Q: A phenylalanine sits on a loop between helices of the target, a nucleotide modification associated domain-containing protein from a prokaryotic dsDNA virus. How does this 63-residue minibinder meet it?

Target: MKHDHMIELMSDIMTEIMDTHRKGQKEYAMDEDNVFANFERIAEQTGFDKKMILWIYFMKHVDGIASYLRGHQSQREDVRGRLTDAMVYLSILWGMIDSEDMKYPNKSKYYYNRLKGETSNGIRETR

Starting binder: VKEELISILEEVIEASKDDKESKSYKLGSLMYKAANFVDDEEKLKKSKEKIEEFLRGEIDVNI

Backbone model:
Amino acid sequence: MKHDHMIELMSDIMTEIMDTHRKGQKEYAMDEDNVFANFERIAEQTGFDKKMILWIYFMKHVDGIASYLRGHQSQREDVRGRLTDAMVYLSILWGMIDSEDMKYPNKSKYYYNRLKGETSNGIRETR
Amino acid sequence: VKEELISILEEVIEASKDDKESKSYKLGSLMYKAANFVDDEEKLKKSKEKIEEFLRGEIDVNI
């Protein structure tokens, strides 16, 4: 696959992530603008942090992806459905981190630079 | 505290394994996975209190 083709594919993947998240929000958050509501409820009930709760749900999709890579074919769904769900959970985790950084914007160099409209070189260039 | 919490959660899971739709099984399984990742003793103490309150019938969960 050529680089330009992969860039175009990434655009399509971003659209799929947004659509999947919107559908999930409509089904589970009827009166709520709070994207974290389910994770916060379970966090309160268990005493664990909401990011840890999200991680446990995310790992279910990782297990499905690992099964695909071992050569097991799912009869129920295409593996890209699990890839999409995993990326949605990672996007929500990013939102949780941002939400906490909003409380103390000077404590996160990444968040502070993004607020000022500066390039986030540390993330892209230190990979 | 972590070892104590994991022991409680293992017992909860074993006692409820025949009904995986039960609140006990769902709560025990979720907390068992989370407890194995957490090293923060204060968080582990809070979580131990929560599962103990549940087992005493003092709280309900929506999981």
């Amino acid at each position: 696959m050529k680089h330009d083709h992969m860039i175009e594919l990434m655009s399509d993947i971003m659209t799929e992530i947004m659509d999947t998240h919107r559908k999930g929000q409509k089904e589970y958050a009827m009166d709520e603008d709070n994207v974290f509501a389910n994770f916060e409820r379970i966090a309160e009930q268990t005493g664990f942090d909401k990011k840890m709760i999200l991680w446990i749900y995310f790992m279910k999709h990782v297990d499905g992806i690992a099964s695909y890579l071992r050569g097991h074919q799912s009869q129920r769904e295409d593996v890209r459905g699990r890839l999409t769900d995993a990326m949605v959970y990672l996007s929500i985790l990013w939102g949780m981190i941002d939400s906490e950084d909003m409380k103390y914007p000077n404590k996160s160099k990444y968040y502070y630079n993004r607020l000022k409209g500066e390039t986030s070189n540390g993330i892209r260039e230190t990979r | 505290v972590k070892e104590e919490l994991i022991s409680i959660l293992e017992e909860v899971i074993e006692a409820s394994k025949d009904d995986k739709e039960s609140k006990s099984y769902k709560l025990g399984s979720l907390m068992y996975k989370a407890a194995n990742f957490v090293d923060d003793e204060e968080k582990l103490k809070k979580s131990k209190e929560k599962i103990e309150e549940f087992l005493r019938g003092e709280i309900d969960v929506n999981i």

A: That ring, the target's F48, lies against binder M31, A34, V38 and S47. Nearby, binder L30, K33 and F37 cover a hydrophobic helical patch formed by target M52, W55 and I56. Binder K50, V61 and N62 meet a more polar stretch, from target R41 to T46. All structures and binding effects here are model predictions, so experiments might disagree.

Q: Is changing the binder's D to G at position 18 and K to A at position 43 likely to harm binding?

A: No, it is likely beneficial. Loop position 18 has no lasting target contact either way. In helix 3, K43 grazes target G47 and D49, while A43 grazes G47 and F48, and elsewhere binder F37 loses touch with target I56. These contacts don't explain the gain. The mutant becomes the parent sequence, the best design so far.

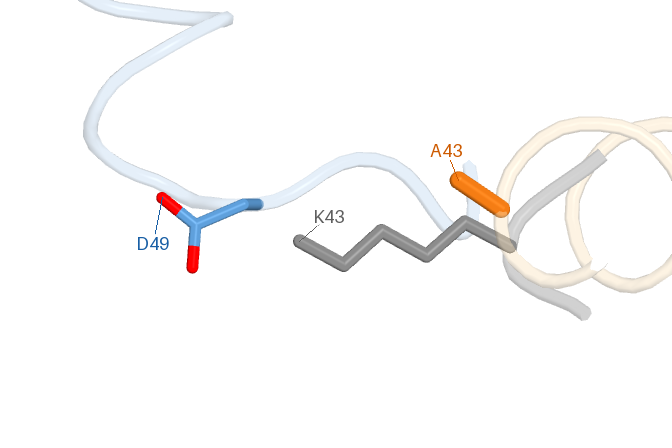
K to A at position 43 near target D49, with the old side chain gray, the new one orange and target residues blue. Here and below, any dashes link polar atoms that lie close in one sampled model; a bond that most other predictions lack is treated as absent in the text.

Q: Is S to G at position 47 predicted to give a stronger binder, a weaker binder or no change?

A: Essentially no change. This helix 3 serine hydrogen-bonds to the backbone of target T46 and rests against F48, whereas glycine only brushes that loop. The hydrogen bond appears dispensable. The parent sequence stays.

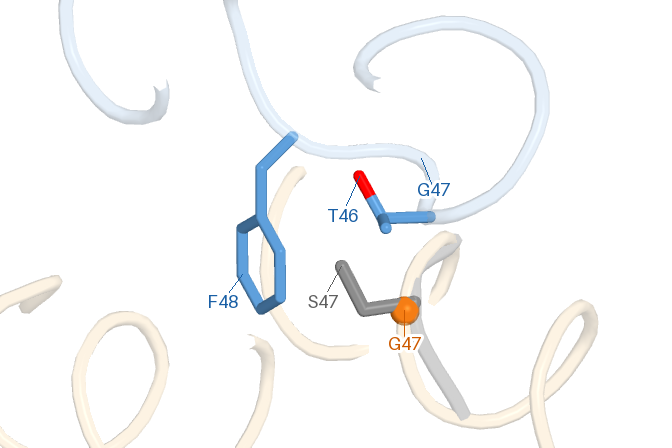
S to G at position 47, with target T46, G47 and F48.

Q: Do M to I at position 31 and N to A at position 62 weaken predicted binding?

A: Yes, greatly, and the mutant has no reliable placement on the target. In the parent sequence, M31 of helix 2 lies against target T46 and F48, and N62 hydrogen-bonds through backbone to target R41 and Q45. Branched isoleucine may fit less well than flexible methionine, but either substitution could be responsible. Both are dropped.

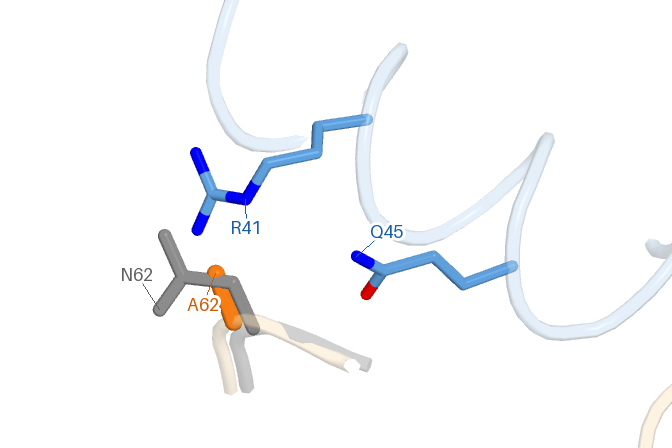
N to A at position 62, with target R41 and Q45.

Q: Do A to M at position 34 and N to L at position 62 strengthen predicted binding?

A: No, it gets far weaker, with no dependable docking. Binder A34 sits against target F48, where methionine may find too little room. Leucine also puts a greasy side chain beside the target's charged R41, so the cause is unresolved. Neither is kept.

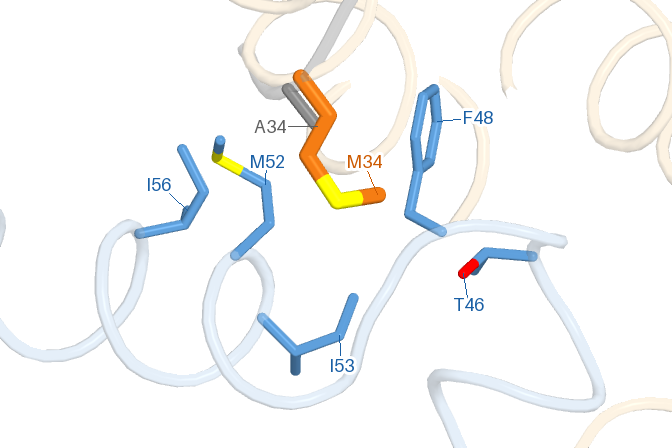
A to M at position 34, with target T46, F48, M52, I53 and I56.

Q: Should L to Y at position 30 and K to F at position 33 make the binder stick better?

A: No, predicted binding is much worse, and the binder's placement becomes uncertain. Both original helix 2 residues lean on target I56. Phenylalanine removes a positive charge near target K60, but a pair of aromatic rings may crowd this surface. The parent sequence stands.

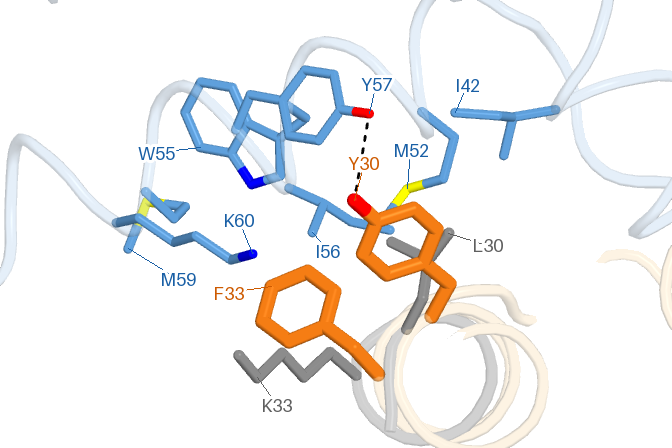
L to Y at position 30 and K to F at position 33, with target residues including W55, I56 and K60.

Q: Is the mutant with L to F at position 44 and S to D at position 47 an upgrade?

A: No, it is a large predicted downgrade, without a trustworthy bound structure. Binder L44 skims target F48, and S47 sits against it. Added bulk, or a carboxylate pressed against the ring, could be at fault. It is set aside.

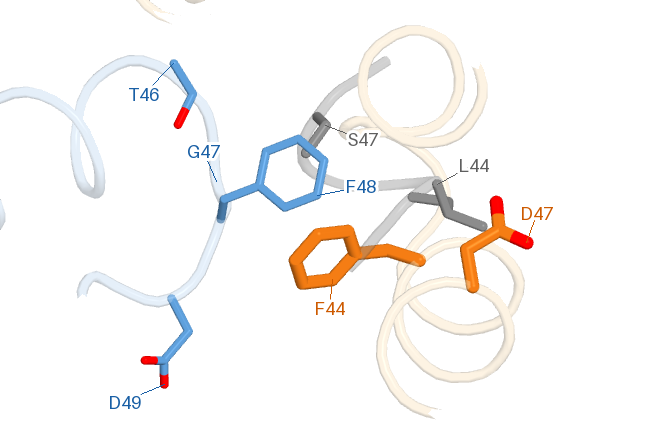
L to F at position 44 and S to D at position 47, with target T46, G47, F48 and D49.

Q: Are L to H at position 27 and A to M at position 35 likely to be harmful?

A: Yes, likely very harmful, and no clear binding arrangement emerges. In helix 2, L27 only grazes target T46 and A35 only grazes F48. Such light contacts don't explain the loss, though these residues might support the binder's own fold. Both substitutions are discarded.

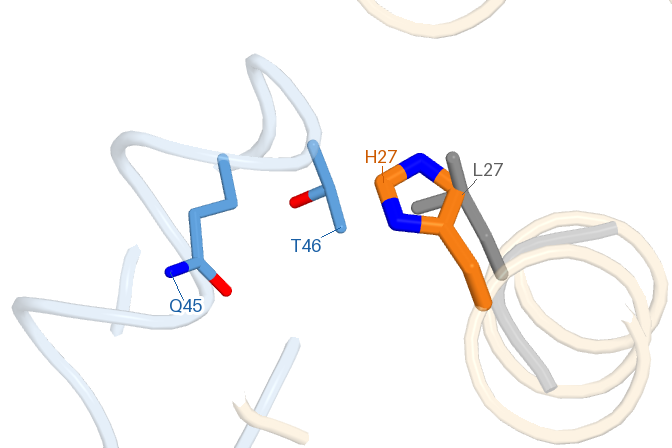
L to H at position 27, with target Q45 and T46.

Q: Where does N to E at position 62 fall: stronger, weaker or unchanged?

A: Predicted binding is about unchanged. Glutamate in this terminal loop keeps the backbone hydrogen bond to target R41 and adds a salt bridge to it, but loses the bond to Q45. These effects may cancel, and exposed salt bridges often contribute little. Asparagine stays.

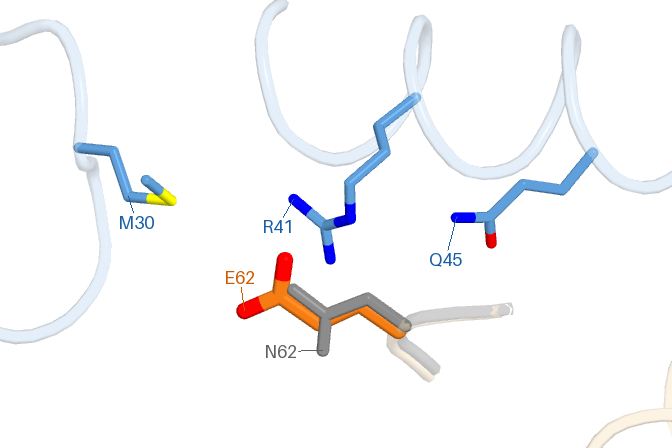
N to E at position 62, with target M30, R41 and Q45.

Q: Do M to F at position 31 and F to N at position 37 make a weaker binder?

A: Yes, a far weaker one in the prediction, with no settled position on the target. A rigid ring replaces the methionine beside target T46 and F48, and a polar amide replaces the helix 2 ring covering target M52 and W55. Either could spoil the hydrophobic fit, and neither is retained.

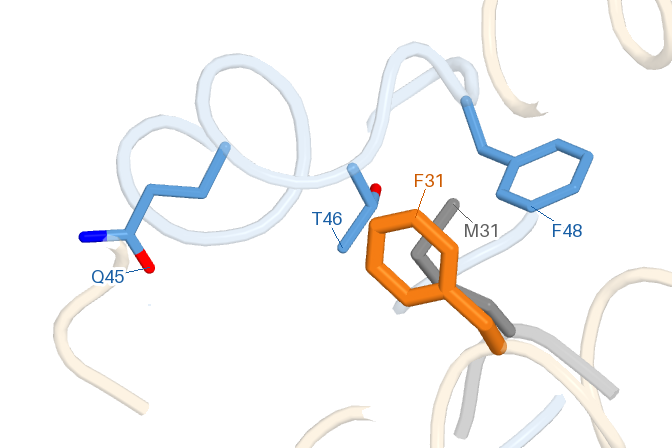
M to F at position 31, with target Q45, T46 and F48.

Q: Do M to L at position 31 and A to D at position 34 strengthen binding?

A: No, computed binding falls sharply, and the docking is unreliable. Both original residues contact target F48. Burying aspartate against that ring would probably be costly, although leucine may also lack methionine's reach. The parent sequence remains.

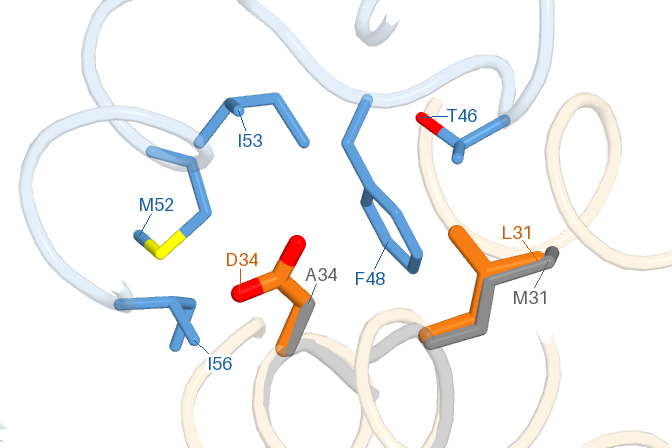
M to L at position 31 and A to D at position 34, laid onto the parent's pose, with target residues including F48, M52 and I56.

Q: Does the binder stick better with F to L at position 37 and L to I at position 44?

A: No, it is expected to bind much worse, and it cannot be placed with confidence. Binder F37 lies on target M52 and W55, while L44 skims F48. Both substitutions keep hydrophobic character, so shape may matter, but the contacts don't identify a culprit. The pair is dropped.

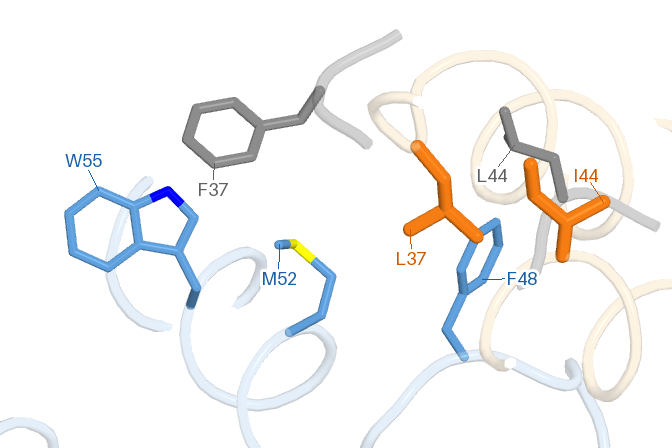
F to L at position 37 and L to I at position 44, laid onto the parent's pose, with target F48, M52 and W55.

Q: Are K to R at position 46 and S to A at position 47 an upgrade over the parent sequence?

A: Yes, a predicted upgrade. Binder K46 merely rests against target G47, whereas arginine hydrogen-bonds to its backbone. Alanine gives up serine's bond to target T46 but stays against F48, and binder I63 gains contact with target I42. The new bond and a small, helix-favoring nonpolar neighbor for the ring may both help. This mutant is the new parent sequence.

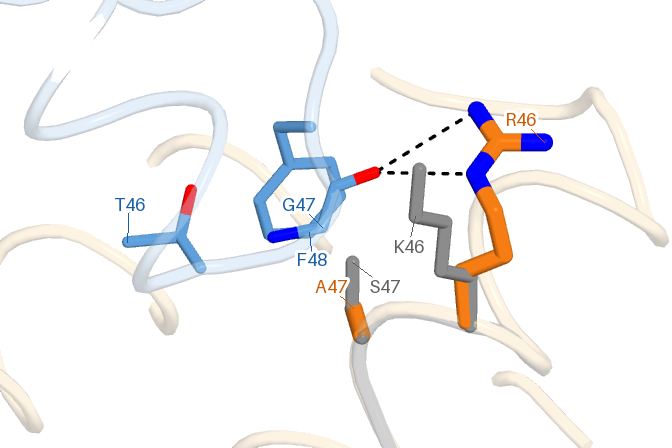
K to R at position 46 and S to A at position 47, with target T46, G47 and F48.

Q: Are K to F at position 33 and D to Y at position 60 likely to hurt binding?

A: Yes, they are likely harmful. Lysine's long carbon chain lies against target I56, which phenylalanine hardly reaches. Loop position 60 only brushes target Q45 either way, and neighboring binder V61 loses its contact with Q45. The rings seem to bring bulk without a better fit, and both are left out.

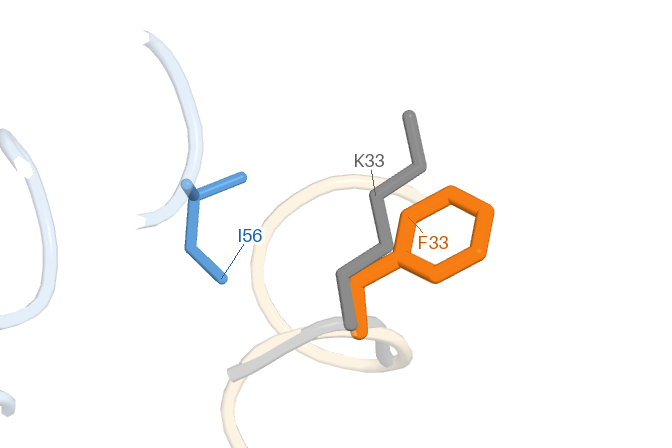
K to F at position 33, with target I56.

Q: How do A to I at position 35 and N to R at position 62 sort: stronger, weaker or no change?

A: Weaker, by prediction. Isoleucine still only grazes target F48. Arginine keeps the backbone bonds to target R41 and Q45 but brings a positive charge close to R41, and binder V38 loses contact with target M52. Repulsion or shifted packing could explain the decline. The parent sequence holds.

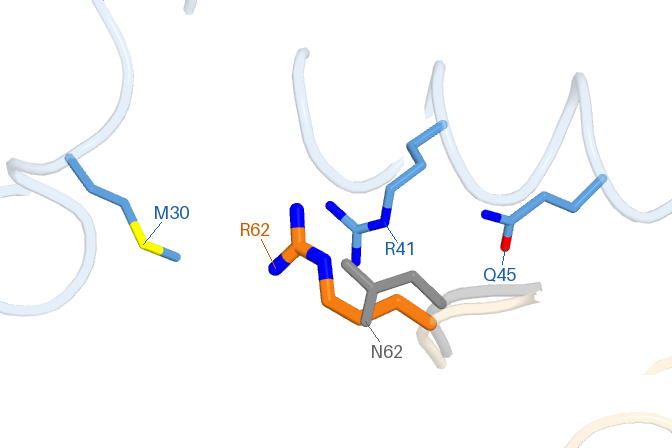
N to R at position 62, with target M30, R41 and Q45.

Q: Do A to L at position 47 and K to R at position 50 make this a weaker binder?

A: Yes, predicted binding is far weaker, with no credible docking. Leucine may be too large for alanine's place against target F48. Binder K50, also in helix 3, forms a salt bridge and a backbone hydrogen bond with target E44 while lying along Q45 and T46. Arginine keeps the charge but perhaps not that geometry. Neither carries forward.

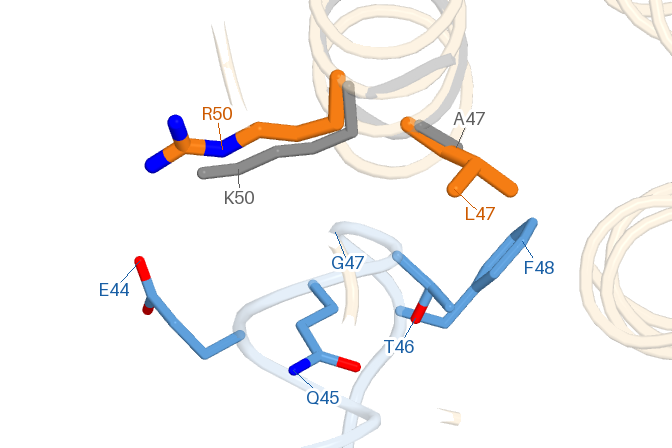
A to L at position 47 and K to R at position 50, laid onto the parent's pose, with target E44 through F48.

Q: Do V to N at position 61 and N to D at position 62 strengthen binding?

A: No, modelled binding gets weaker. Position 61 lets go of target Q45, position 62 of R41 and Q45, and binder I63 of I42. The tail apparently comes away. Since glutamate is tolerated at 62, negative charge alone is an unlikely explanation, and losing valine may matter. The parent sequence stays.

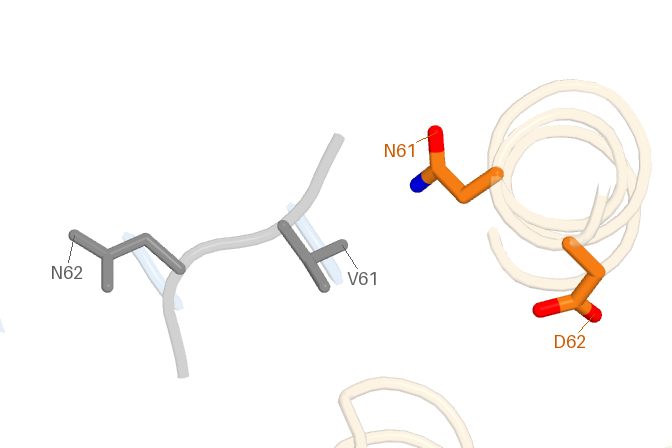
V to N at position 61 and N to D at position 62, with the old binder laid onto the new pose and no target residue close enough to draw.

Q: Do L to Y at position 44 and R to A at position 46 help the binder stick?

A: No, predicted binding is far worse, and the binder has no well-defined seat. Alanine cannot make arginine's hydrogen bond to target G47, and tyrosine adds bulk near F48. Their effects cannot be separated, and both are dropped.

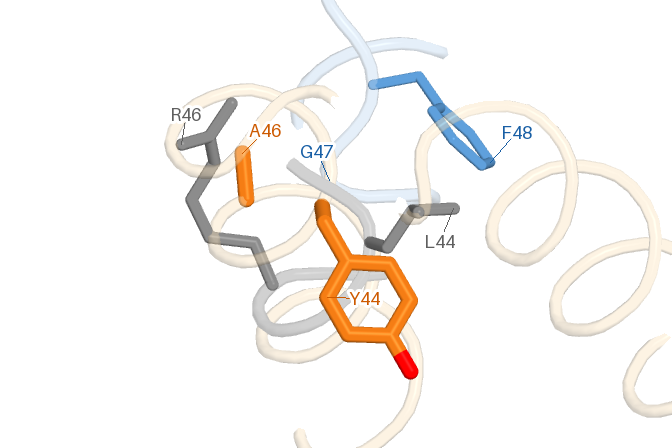
L to Y at position 44 and R to A at position 46, laid onto the parent's pose, with target G47 and F48.

Q: Is F to L at position 37, on its own, an upgrade?

A: Yes, a predicted upgrade, and it is kept. In this parent sequence, F37 touches target M52, W55 and I56, while leucine touches only M52. Lost contacts don't explain a gain, though a smaller side chain may let helix 2 settle closer. The earlier loss with this substitution may therefore reflect the isoleucine at 44 or the different parent sequence.

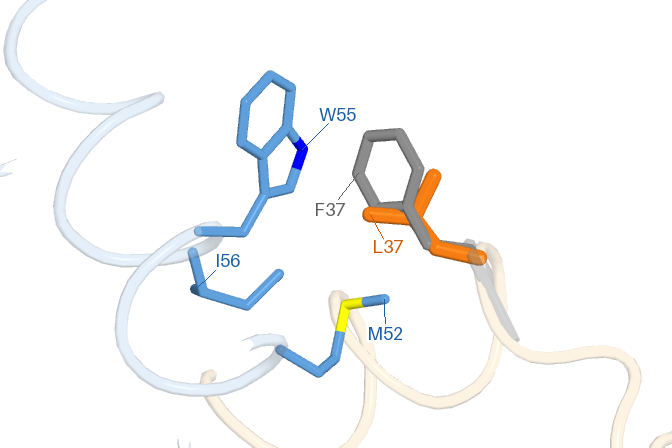
F to L at position 37, with target M52, W55 and I56.

Q: Which design is best overall?

A: That last mutant, carrying G18, L37, A43, R46 and A47. It is predicted to bind far better than the starting binder, with a confidently modelled interface.

Final binder: VKEELISILEEVIEASKGDKESKSYKLGSLMYKAANLVDDEEALKRAKEKIEEFLRGEIDVNI

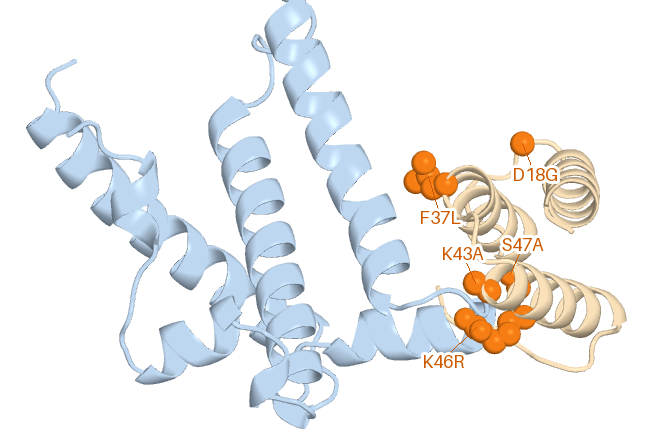
The final complex, with the target pale blue, the binder pale orange and side chains that differ from the start as orange spheres.

Q: What does this target want from a binder?

A: The predictions favor a close nonpolar fit around target F48: methionine at binder position 31, alanine at 34 and 47, and valine at 38. On the neighboring helix, they favor binder L30 and K33 against target I56, and leucine over phenylalanine at 37 against M52. Along the polar edge, the favored design has R46 bonded to the backbone of target G47, K50 paired with target E44, V61 against Q45, and asparagine at 62 beside R41, where glutamate does about as well in an earlier parent sequence.

Most of these preferences rest on paired substitutions, so individual roles are inferred. With that caution, the predictions disfavor extra bulk or negative charge against target F48, aromatic rings at binder positions 30 and 33, positive charge beside target R41, changes at binder 31 or 44, and substitutions that loosen the binder's tail.